# Redesigning a minibinder for an eL8/eL30/eS12/Gadd45 family protein

A leucine sits on a helix near the start of the target, in a stretch otherwise rich in lysines. That greasy side chain among positive charges marks the site for our 66-residue minibinder. The target is a ribosomal protein eL8/eL30/eS12/Gadd45 domain-containing protein from Eubacteriales.

Target sequence: MTDKKQLSLLGLCRKADKLSLGHDASIGSIAVARAKVCLLCSDASQRLKAEFERAVSYDDRNIPLVFMPFTMEDIKNATGRNAAVLTINDEGFARSFLNLERIRENNTGGKSTV

Starting binder: SEERRPRKFTPEDIEVLRRRARERGYPDEIIEEFLDIVEMAEFEMTEEQLMDAMRERVEAYRAEQQ

The two are predicted to dock like this:
Amino acid sequence: MTDKKQLSLLGLCRKADKLSLGHDASIGSIAVARAKVCLLCSDASQRLKAEFERAVSYDDRNIPLVFMPFTMEDIKNATGRNAAVLTINDEGFARSFLNLERIRENNTGGKSTV
Amino acid sequence: SEERRPRKFTPEDIEVLRRRARERGYPDEIIEEFLDIVEMAEFEMTEEQLMDAMRERVEAYRAEQQ
Repeated sequence: MTDKKQLSLLGLCRKADKLSLGHDASIGSIAVARAKVCLLCSDASQRLKAEFERAVSYDDRNIPLVFMPFTMEDIKNATGRNAAVLTINDEGFARSFLNLERIRENNTGGKSTV
Repeated sequence: SEERRPRKFTPEDIEVLRRRARERGYPDEIIEEFLDIVEMAEFEMTEEQLMDAMRERVEAYRAEQQ
């Protein structure tokens, strides 16, 4: 339920031109402070995860970083583009995504399989 | 008209959008998922953007069902 809503929200975000997809676009959005939240797919490489952990903390930006339970395939199905890292570049979309993330964490007191 | 400008959707907008999506034959579970998201939205978008996102999700859903 919440998982599908988060993926659907990313689809909406892309249609509103508020989503960066992929490494170069996401680094760019973070560098110019357009990114309001950074999202990493569950199957992103450890090197990519470490890179973006550093990027979001650079220069006291403190951009929220979410390790999603979704794979790159899930992102492709939701947004039409395959990507291991994304940024939401709008405060309203970012807040909505983070609200859903909080609900997802509360509803999943026990973990379910992927 | 105003439908081309990004905005937050009123309850009346939501009912119109639900009707439009049902007229397109979209599954109720997908319709209500998207409308629930935009009803609680802290963001703005156009009706065209919402309907287009919904259409793509329905297409993926139907491909998975078959």

Every structure and outcome here is a computer prediction, untested in the lab. Each trial makes several changes to the binder and is compared with the current lead, initially the starting design.

1. What does D28E+M45I+T46S do? The binder's M45, in the loop between helices 2 and 3, rests on the target's leucine, L12, while D28 and T46 have no steady contact. Predicted binding is stronger, and this becomes the current lead. I45 stays on L12, E28 and S46 remain uninvolved, and the binder's E33 now packs against the target's S8. The stiffer isoleucine may steady the loop, but the contacts say little about the gain.

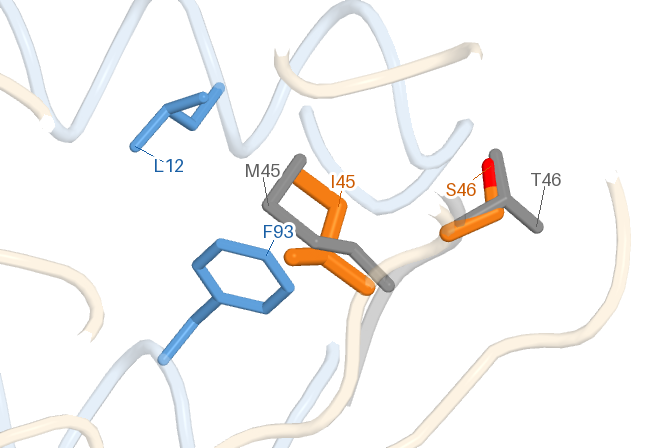
M45I and T46S near the target's L12 and F93, with old side chains gray, new ones orange and target residues blue. Only one of the repeated predictions is pictured each time, with dashes for its possible hydrogen bonds; some don't hold up in repeat predictions, and the text doesn't count them.

2. How does E42I+Q49R+E56D compare? The loop residue E42 lies against the target's G92 and R95, forms a salt bridge with R95, and hydrogen-bonds to N99 and the S96 backbone. On helix 3, Q49 touches the target's K15 and A16, and E56 pairs with K15. The variant ranks lower and is dropped. I42 keeps the packing but none of the polar bonds, a plausible cost. R49 trades A16 for a salt bridge with the target's D17, and the shorter D56 keeps only its charge pairing.

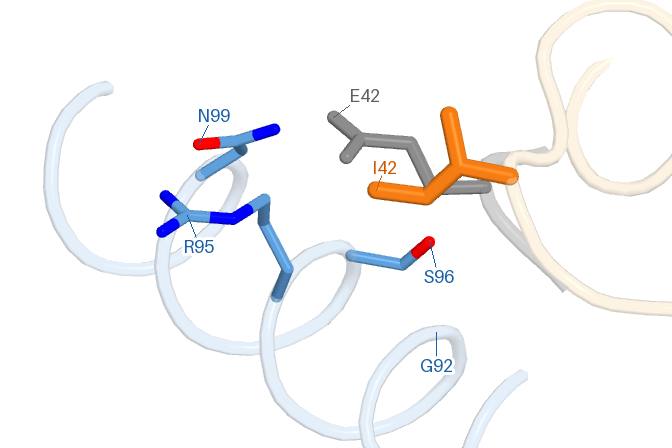
E42I beside the target's G92, R95, S96 and N99.

3. What comes of F34W+V38I+D52E? On helix 2, F34 lies against the target's S8 and L12, and V38 grazes L12. On helix 3, D52 forms a salt bridge with the target's K15. Computed binding goes down sharply, so the lead stands. W34 and I38 touch the same partners, but E52 loses the salt bridge, and the binder's I37 and E56 stop packing on L12 and K15, respectively. The larger side chains may push their neighbors away.

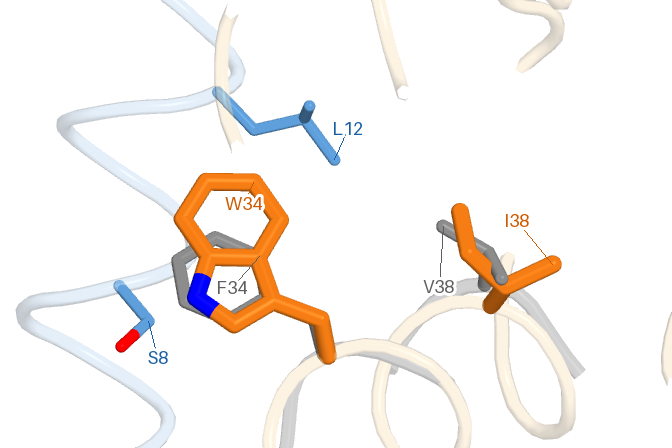
F34W and V38I next to the target's S8 and L12.

4. Where does F43G+I45M+E56R lead? The loop's F43 nestles among the target's L9, G92, F93 and S96, while I45 covers L12 and E56 pairs with K15. Predicted binding is much weaker, and no reliable complex emerges. Methionine merely restores the starting residue, so the likelier culprits are glycine, which removes a large hydrophobic ring, and arginine, which puts a positive charge beside a lysine.

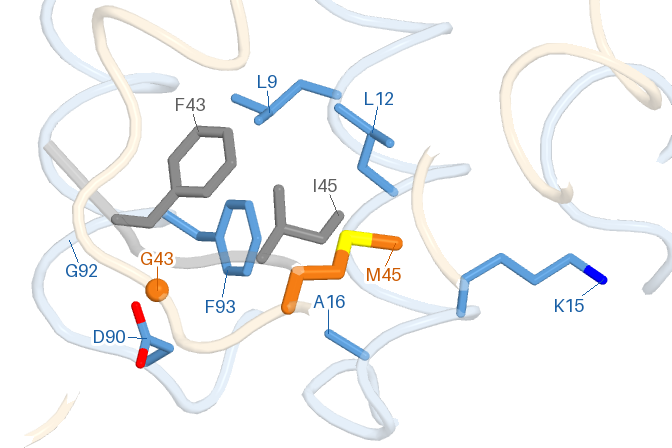
F43G and I45M with target residues including L9, L12, G92 and F93.

5. What happens with E29L+F34G+E42I? The binder's E29 forms a salt bridge with the target's K4, F34 sits on S8 and L12, and E42 bonds to R95, S96 and N99. This one ranks far lower. L29 and G34 have no steady partners, I42 again offers only packing, and the binder's R57 loses its hydrogen bond to S8. Losing charge pairs and hydrophobic cover together probably explains it, and glycine may also loosen helix 2.

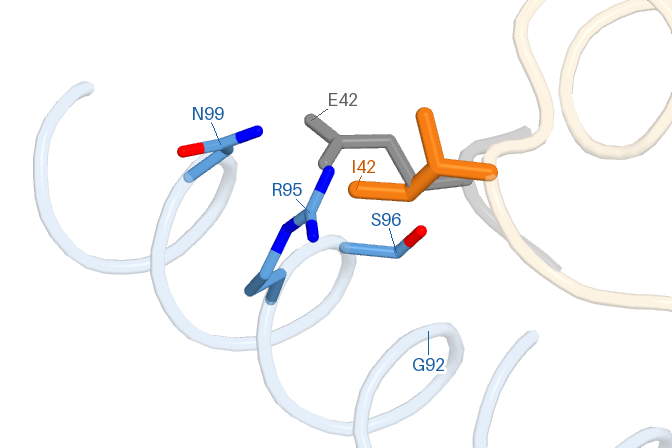
E42I with the target's G92, R95, S96 and N99.

6. What about E33I+A53Q+A60V? The binder's E33 touches the target's K4 and S8 and hydrogen-bonds to the latter, A53 touches L12, and A60 has no steady partner. Computed binding goes up, and these changes join those of trial 1 in the current lead. I33 lies against the target's M1, K4 and K5, where the lysines' carbon stems can suit a hydrophobic neighbor. Q53 spans G11, L12 and K15 and hydrogen-bonds to the A78 backbone, and V60 reaches N77. The wider footprint seems to outweigh lost packing between I37 and L12 and between E56 and K15, though no single change can claim the credit.

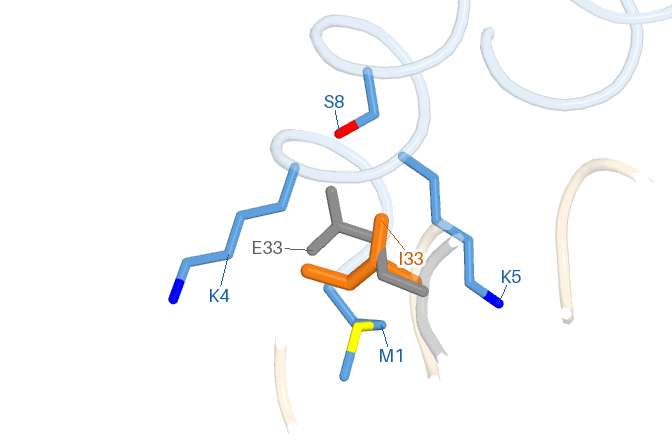
E33I among the target's M1, K4, K5 and S8.

7. How does the design respond to F34T+E44N+I45F? The binder's F34 and I45 both touch the target's L12, F34 also meets S8, and E44 skims F93. Predicted binding is far weaker, with no dependable placement on the target. Threonine probably covers too little of the leucine, and a ring at 45 may crowd the loop.

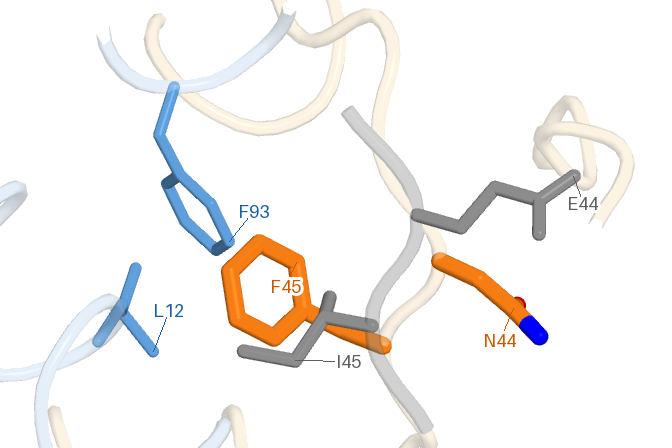
I45F and E44N near the target's L12 and F93.

8. What is the effect of A41E+F43L+L50K? In the binder's loop, A41 brushes the target's S96 and F43 occupies the patch by L9 and F93. On helix 3, L50 leans on L12. The design ranks much lower, and its position on the target is uncertain. Lysine brings a charge to a hydrophobic contact, and leucine may not reproduce the fit of a flat ring.

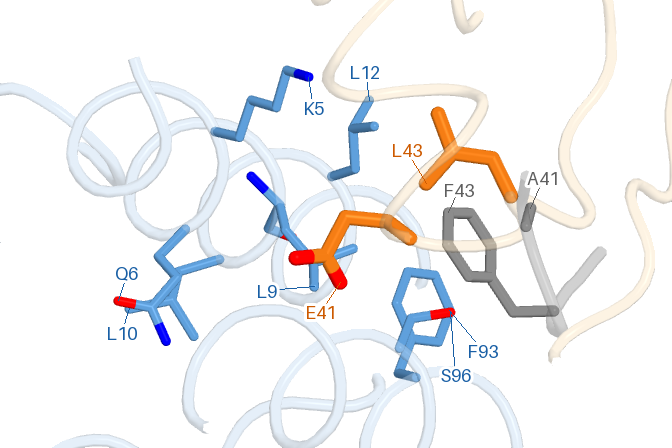
F43L and A41E, overlaid on the lead's pose, near the target's L9, L12, F93 and S96.

9. How does E29D+I45E+Q49D fare? The binder's E29 pairs with the target's K4, I45 rests on L12, and Q49 lies along K15 and A16. Computed binding goes down steeply, leaving no trustworthy complex. Acids might seem natural near so many lysines, but E45 would put a charge against the leucine, and the short aspartates may not reach the old partners.

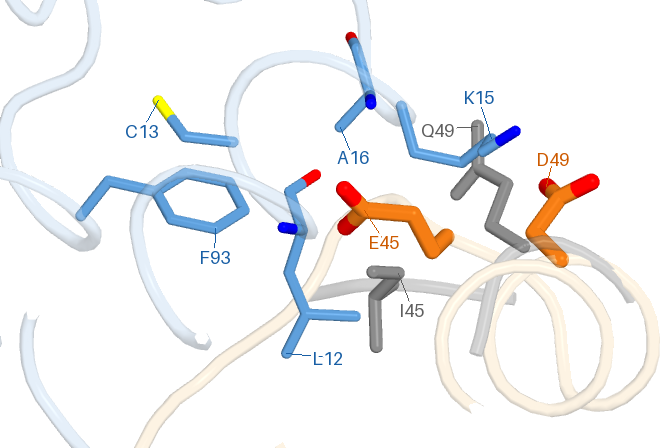
Q49D and I45E, placed on the lead's pose, by the target's L12, K15, A16 and F93.

10. What follows from A41Y+E44I+Q49Y? The binder's A41 and E44 only graze the target's S96 and F93, respectively, while Q49 sits against K15 and A16. The ranking is far lower, and the binder finds no convincing position. The tyrosines may be too bulky, or the new residues may reshape the loop carrying F43, but there are no contacts to settle the matter.

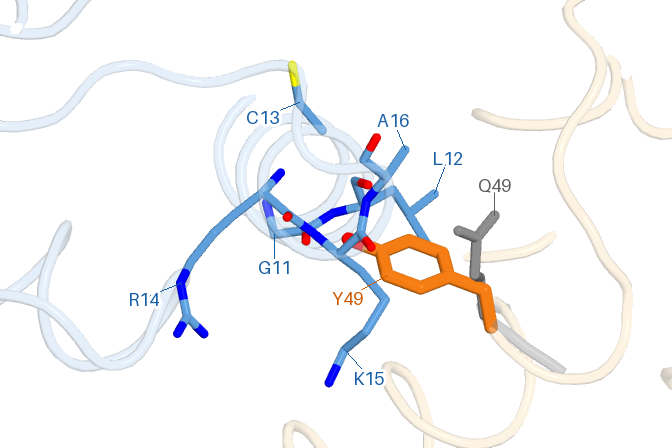
Q49Y, superimposed on the lead's pose, beside the target's L12, K15 and A16.

11. What does V38F+A41N+F43D bring? The binder's V38 and A41 lightly touch the target's L12 and S96, respectively, and F43 packs among L9, G92, F93 and S96. Predicted binding is much weaker, with no clear docking arrangement. Aspartate is a likely cause, since burying it beside L9 and F93 would strip water from a charge.

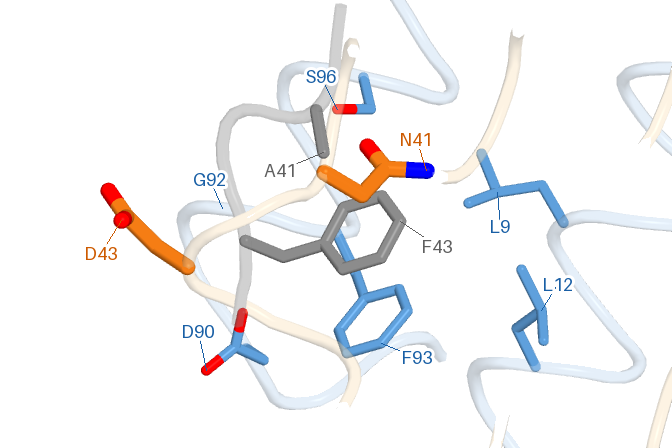
F43D and A41N, set on the lead's pose, near the target's L9, G92, F93 and S96.

12. How does F34Y+F43Y+L50W turn out? The binder's F34 and L50 meet the target's L12, with F34 also on S8, and F43 lies by L9 and F93. The variant ranks far below the lead and yields no reliable structure of the pair. Each tyrosine adds only a hydroxyl, but that group needs room and a hydrogen-bond partner. Tryptophan may also be too large at 50.

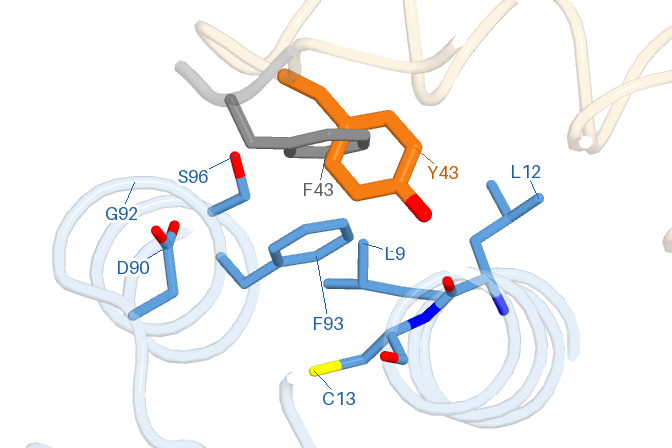
F43Y, overlaid on the lead's pose, among the target's L9, L12, G92, F93 and S96.

13. Where does I37D+E42L+F43Y land? The binder's I37 lies along the target's K5, S8 and L9, E42 bonds to R95, S96 and N99, and F43 sits between L9 and F93. Computed binding falls a long way, and the placement is unresolved. D37 would bring a charge to L9, and L42 cannot make glutamate's side-chain bonds, so the tyrosine need not be the main problem.

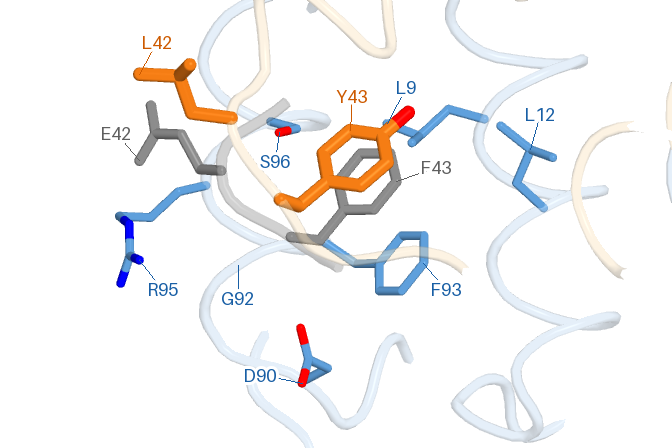
F43Y and E42L, laid onto the lead's pose, with the target's L9, G92, F93, R95 and S96.

14. What results from F34K+I37V+D52T? The binder's F34 and I37 together cover the target's K5, S8, L9 and L12, while D52 pairs with K15. Predicted binding is far weaker, without a credible docked position. The changes thin the hydrophobic face of helix 2, and adding a lysine while removing an acid probably suits this positive surface poorly.

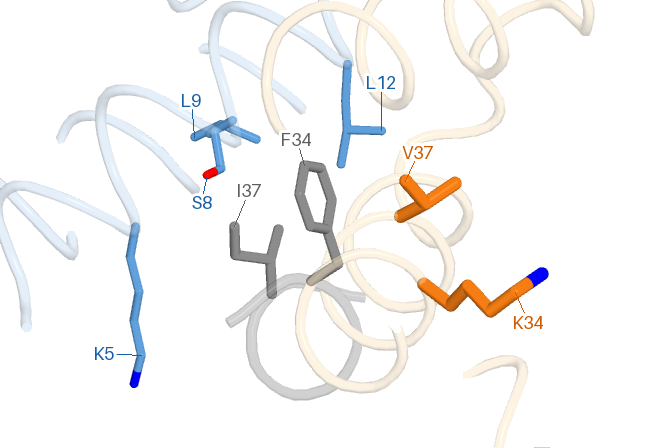
I37V and F34K, placed on the lead's pose, along the target's K5, S8, L9 and L12.

15. How does I33Y+E42S+V60Q measure up? The binder's I33 touches the target's M1, K4 and K5, E42 bonds to R95, S96 and N99, and V60 meets N77. It ranks much lower. Y33 touches only K4, and S42 keeps its packing and the S96 backbone bond but loses the salt bridge and the bond to N99. The binder's D36 and I37 also lose packing on K5 and L9, respectively. New bonds from Q60 to the N77 backbone and from E56 to the target's R14 apparently cannot compensate.

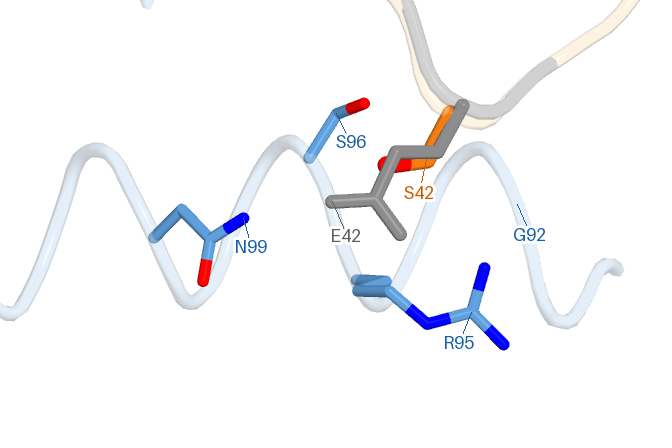
E42S facing the target's G92, R95, S96 and N99.

16. What happens under I33L+F34Y+F43L? The binder's I33 sits by the target's M1, K4 and K5, F34 on S8 and L12, and F43 among L9, G92, F93 and S96. Computed binding goes down heavily. L33 turns up at L12, K15 and A16, Y34 only skims A16 and F93, and L43 keeps just G92 and F93. The binder's D36 also lets go of K5. Helix 2 seems to have slid along the target, suggesting that even similar side chains can upset the fit.

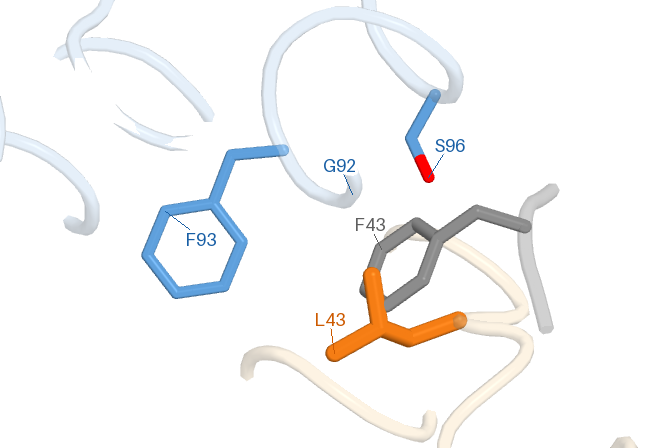
F43L, with the earlier binder laid onto the new pose, near the target's G92, F93 and S96.

17. What is the result of D36E+F43R+I45V? The binder's D36 forms a salt bridge with the target's K5, F43 lies against L9 and F93, and I45 rests on L12. The design drops far down the ranking, with no dependable binding position. The changes at 36 and 45 are chemically mild, so suspicion falls on arginine's charge in the hydrophobic patch.

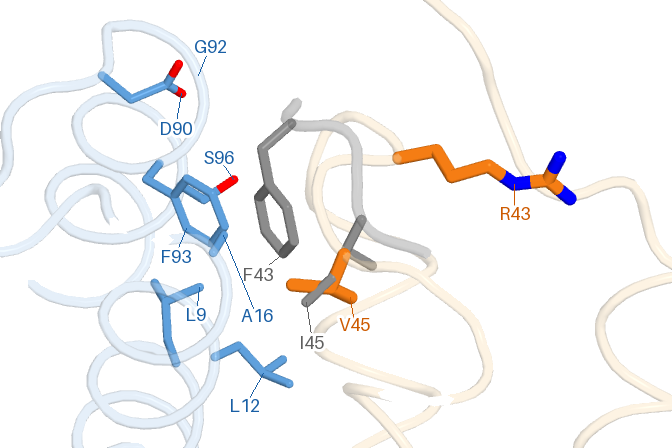
F43R and I45V, superimposed on the lead's pose, by the target's L9, L12, G92 and F93.

18. What does F34H+M40H+F43G produce? The binder's F34 meets the target's S8 and L12, M40 grazes S96, and F43 occupies the patch around F93. Predicted binding is much weaker. The binder docks differently, with H34 hydrogen-bonded to the target's S96, H40 against I103, and G43 without a steady partner. With both phenylalanines gone, there may be too little to hold the old orientation.

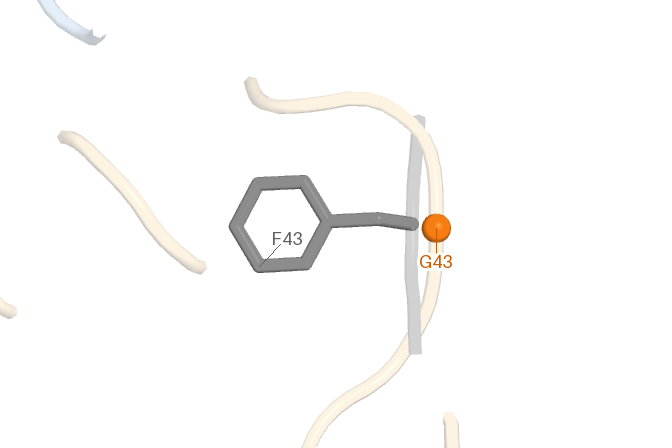
F43G, with the earlier binder laid onto the new pose and no target residue near enough to draw.

19. How does F34I+F43I+E64Y compare? The binder's F34 lies on the target's S8 and L12, F43 contacts L9, G92, F93 and S96, and E64, on helix 3, brushes N77. Computed binding goes down greatly. I34 hardly reaches its partners, I43 keeps only L9 and F93, and Y64 has no steady contact. The binder shifts, and its I33, D36 and I37 lose packing along the target's helix. Hydrophobicity alone seems insufficient without the rings' reach and shape.

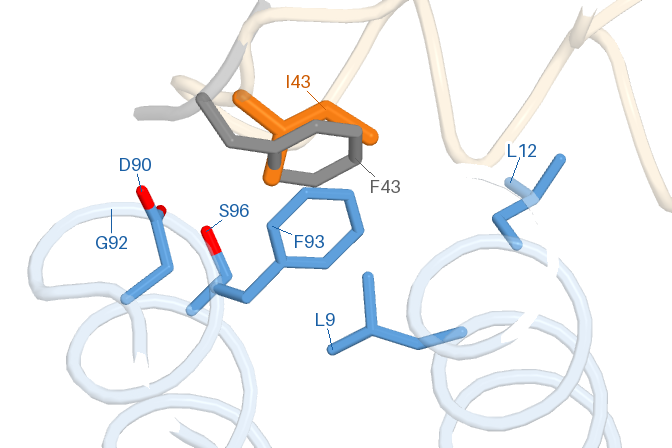
F43I with the target's L9, L12, G92, F93 and S96.

The best design overall comes from trial 6 and carries D28E+E33I+M45I+T46S+A53Q+A60V. It ranks far higher than the start, and its interface is predicted with confidence.

Final binder: SEERRPRKFTPEDIEVLRRRARERGYPEEIIEIFLDIVEMAEFEISEEQLMDQMRERVEVYRAEQQ

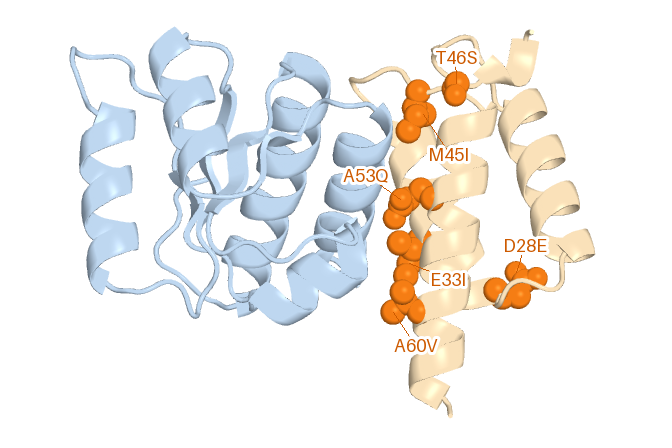
The final complex, with the target pale blue, the binder pale orange and the changed side chains as orange spheres.

So what does this target want from a binder? The predictions favor a closely fitted hydrophobic center: F43 against the target's L9, G92, F93 and S96, F34 against S8 and L12, I37 along K5, S8 and L9, and I45 and L50 on L12. Every variant that replaces either phenylalanine ranks far lower, although each carries other changes too.

Around that center, the predictions favor acids facing the target's positive charges: E29 at K4, D36 at K5, D52 and E56 at K15, and E42 at R95, where glutamate also reaches N99. The binder's Q49 packs along K15 and A16. The combination of I33, Q53 and V60 extends the interface to the target's M1, G11, N77 and A78, using branched hydrophobic side chains at the edges and a glutamine that can both pack and hydrogen-bond.

The predictions argue against putting charges or glycine in the hydrophobic center, reshaping its rings, crowding L12 with bulkier residues, and giving up the acids that pair with the target's lysines and R95.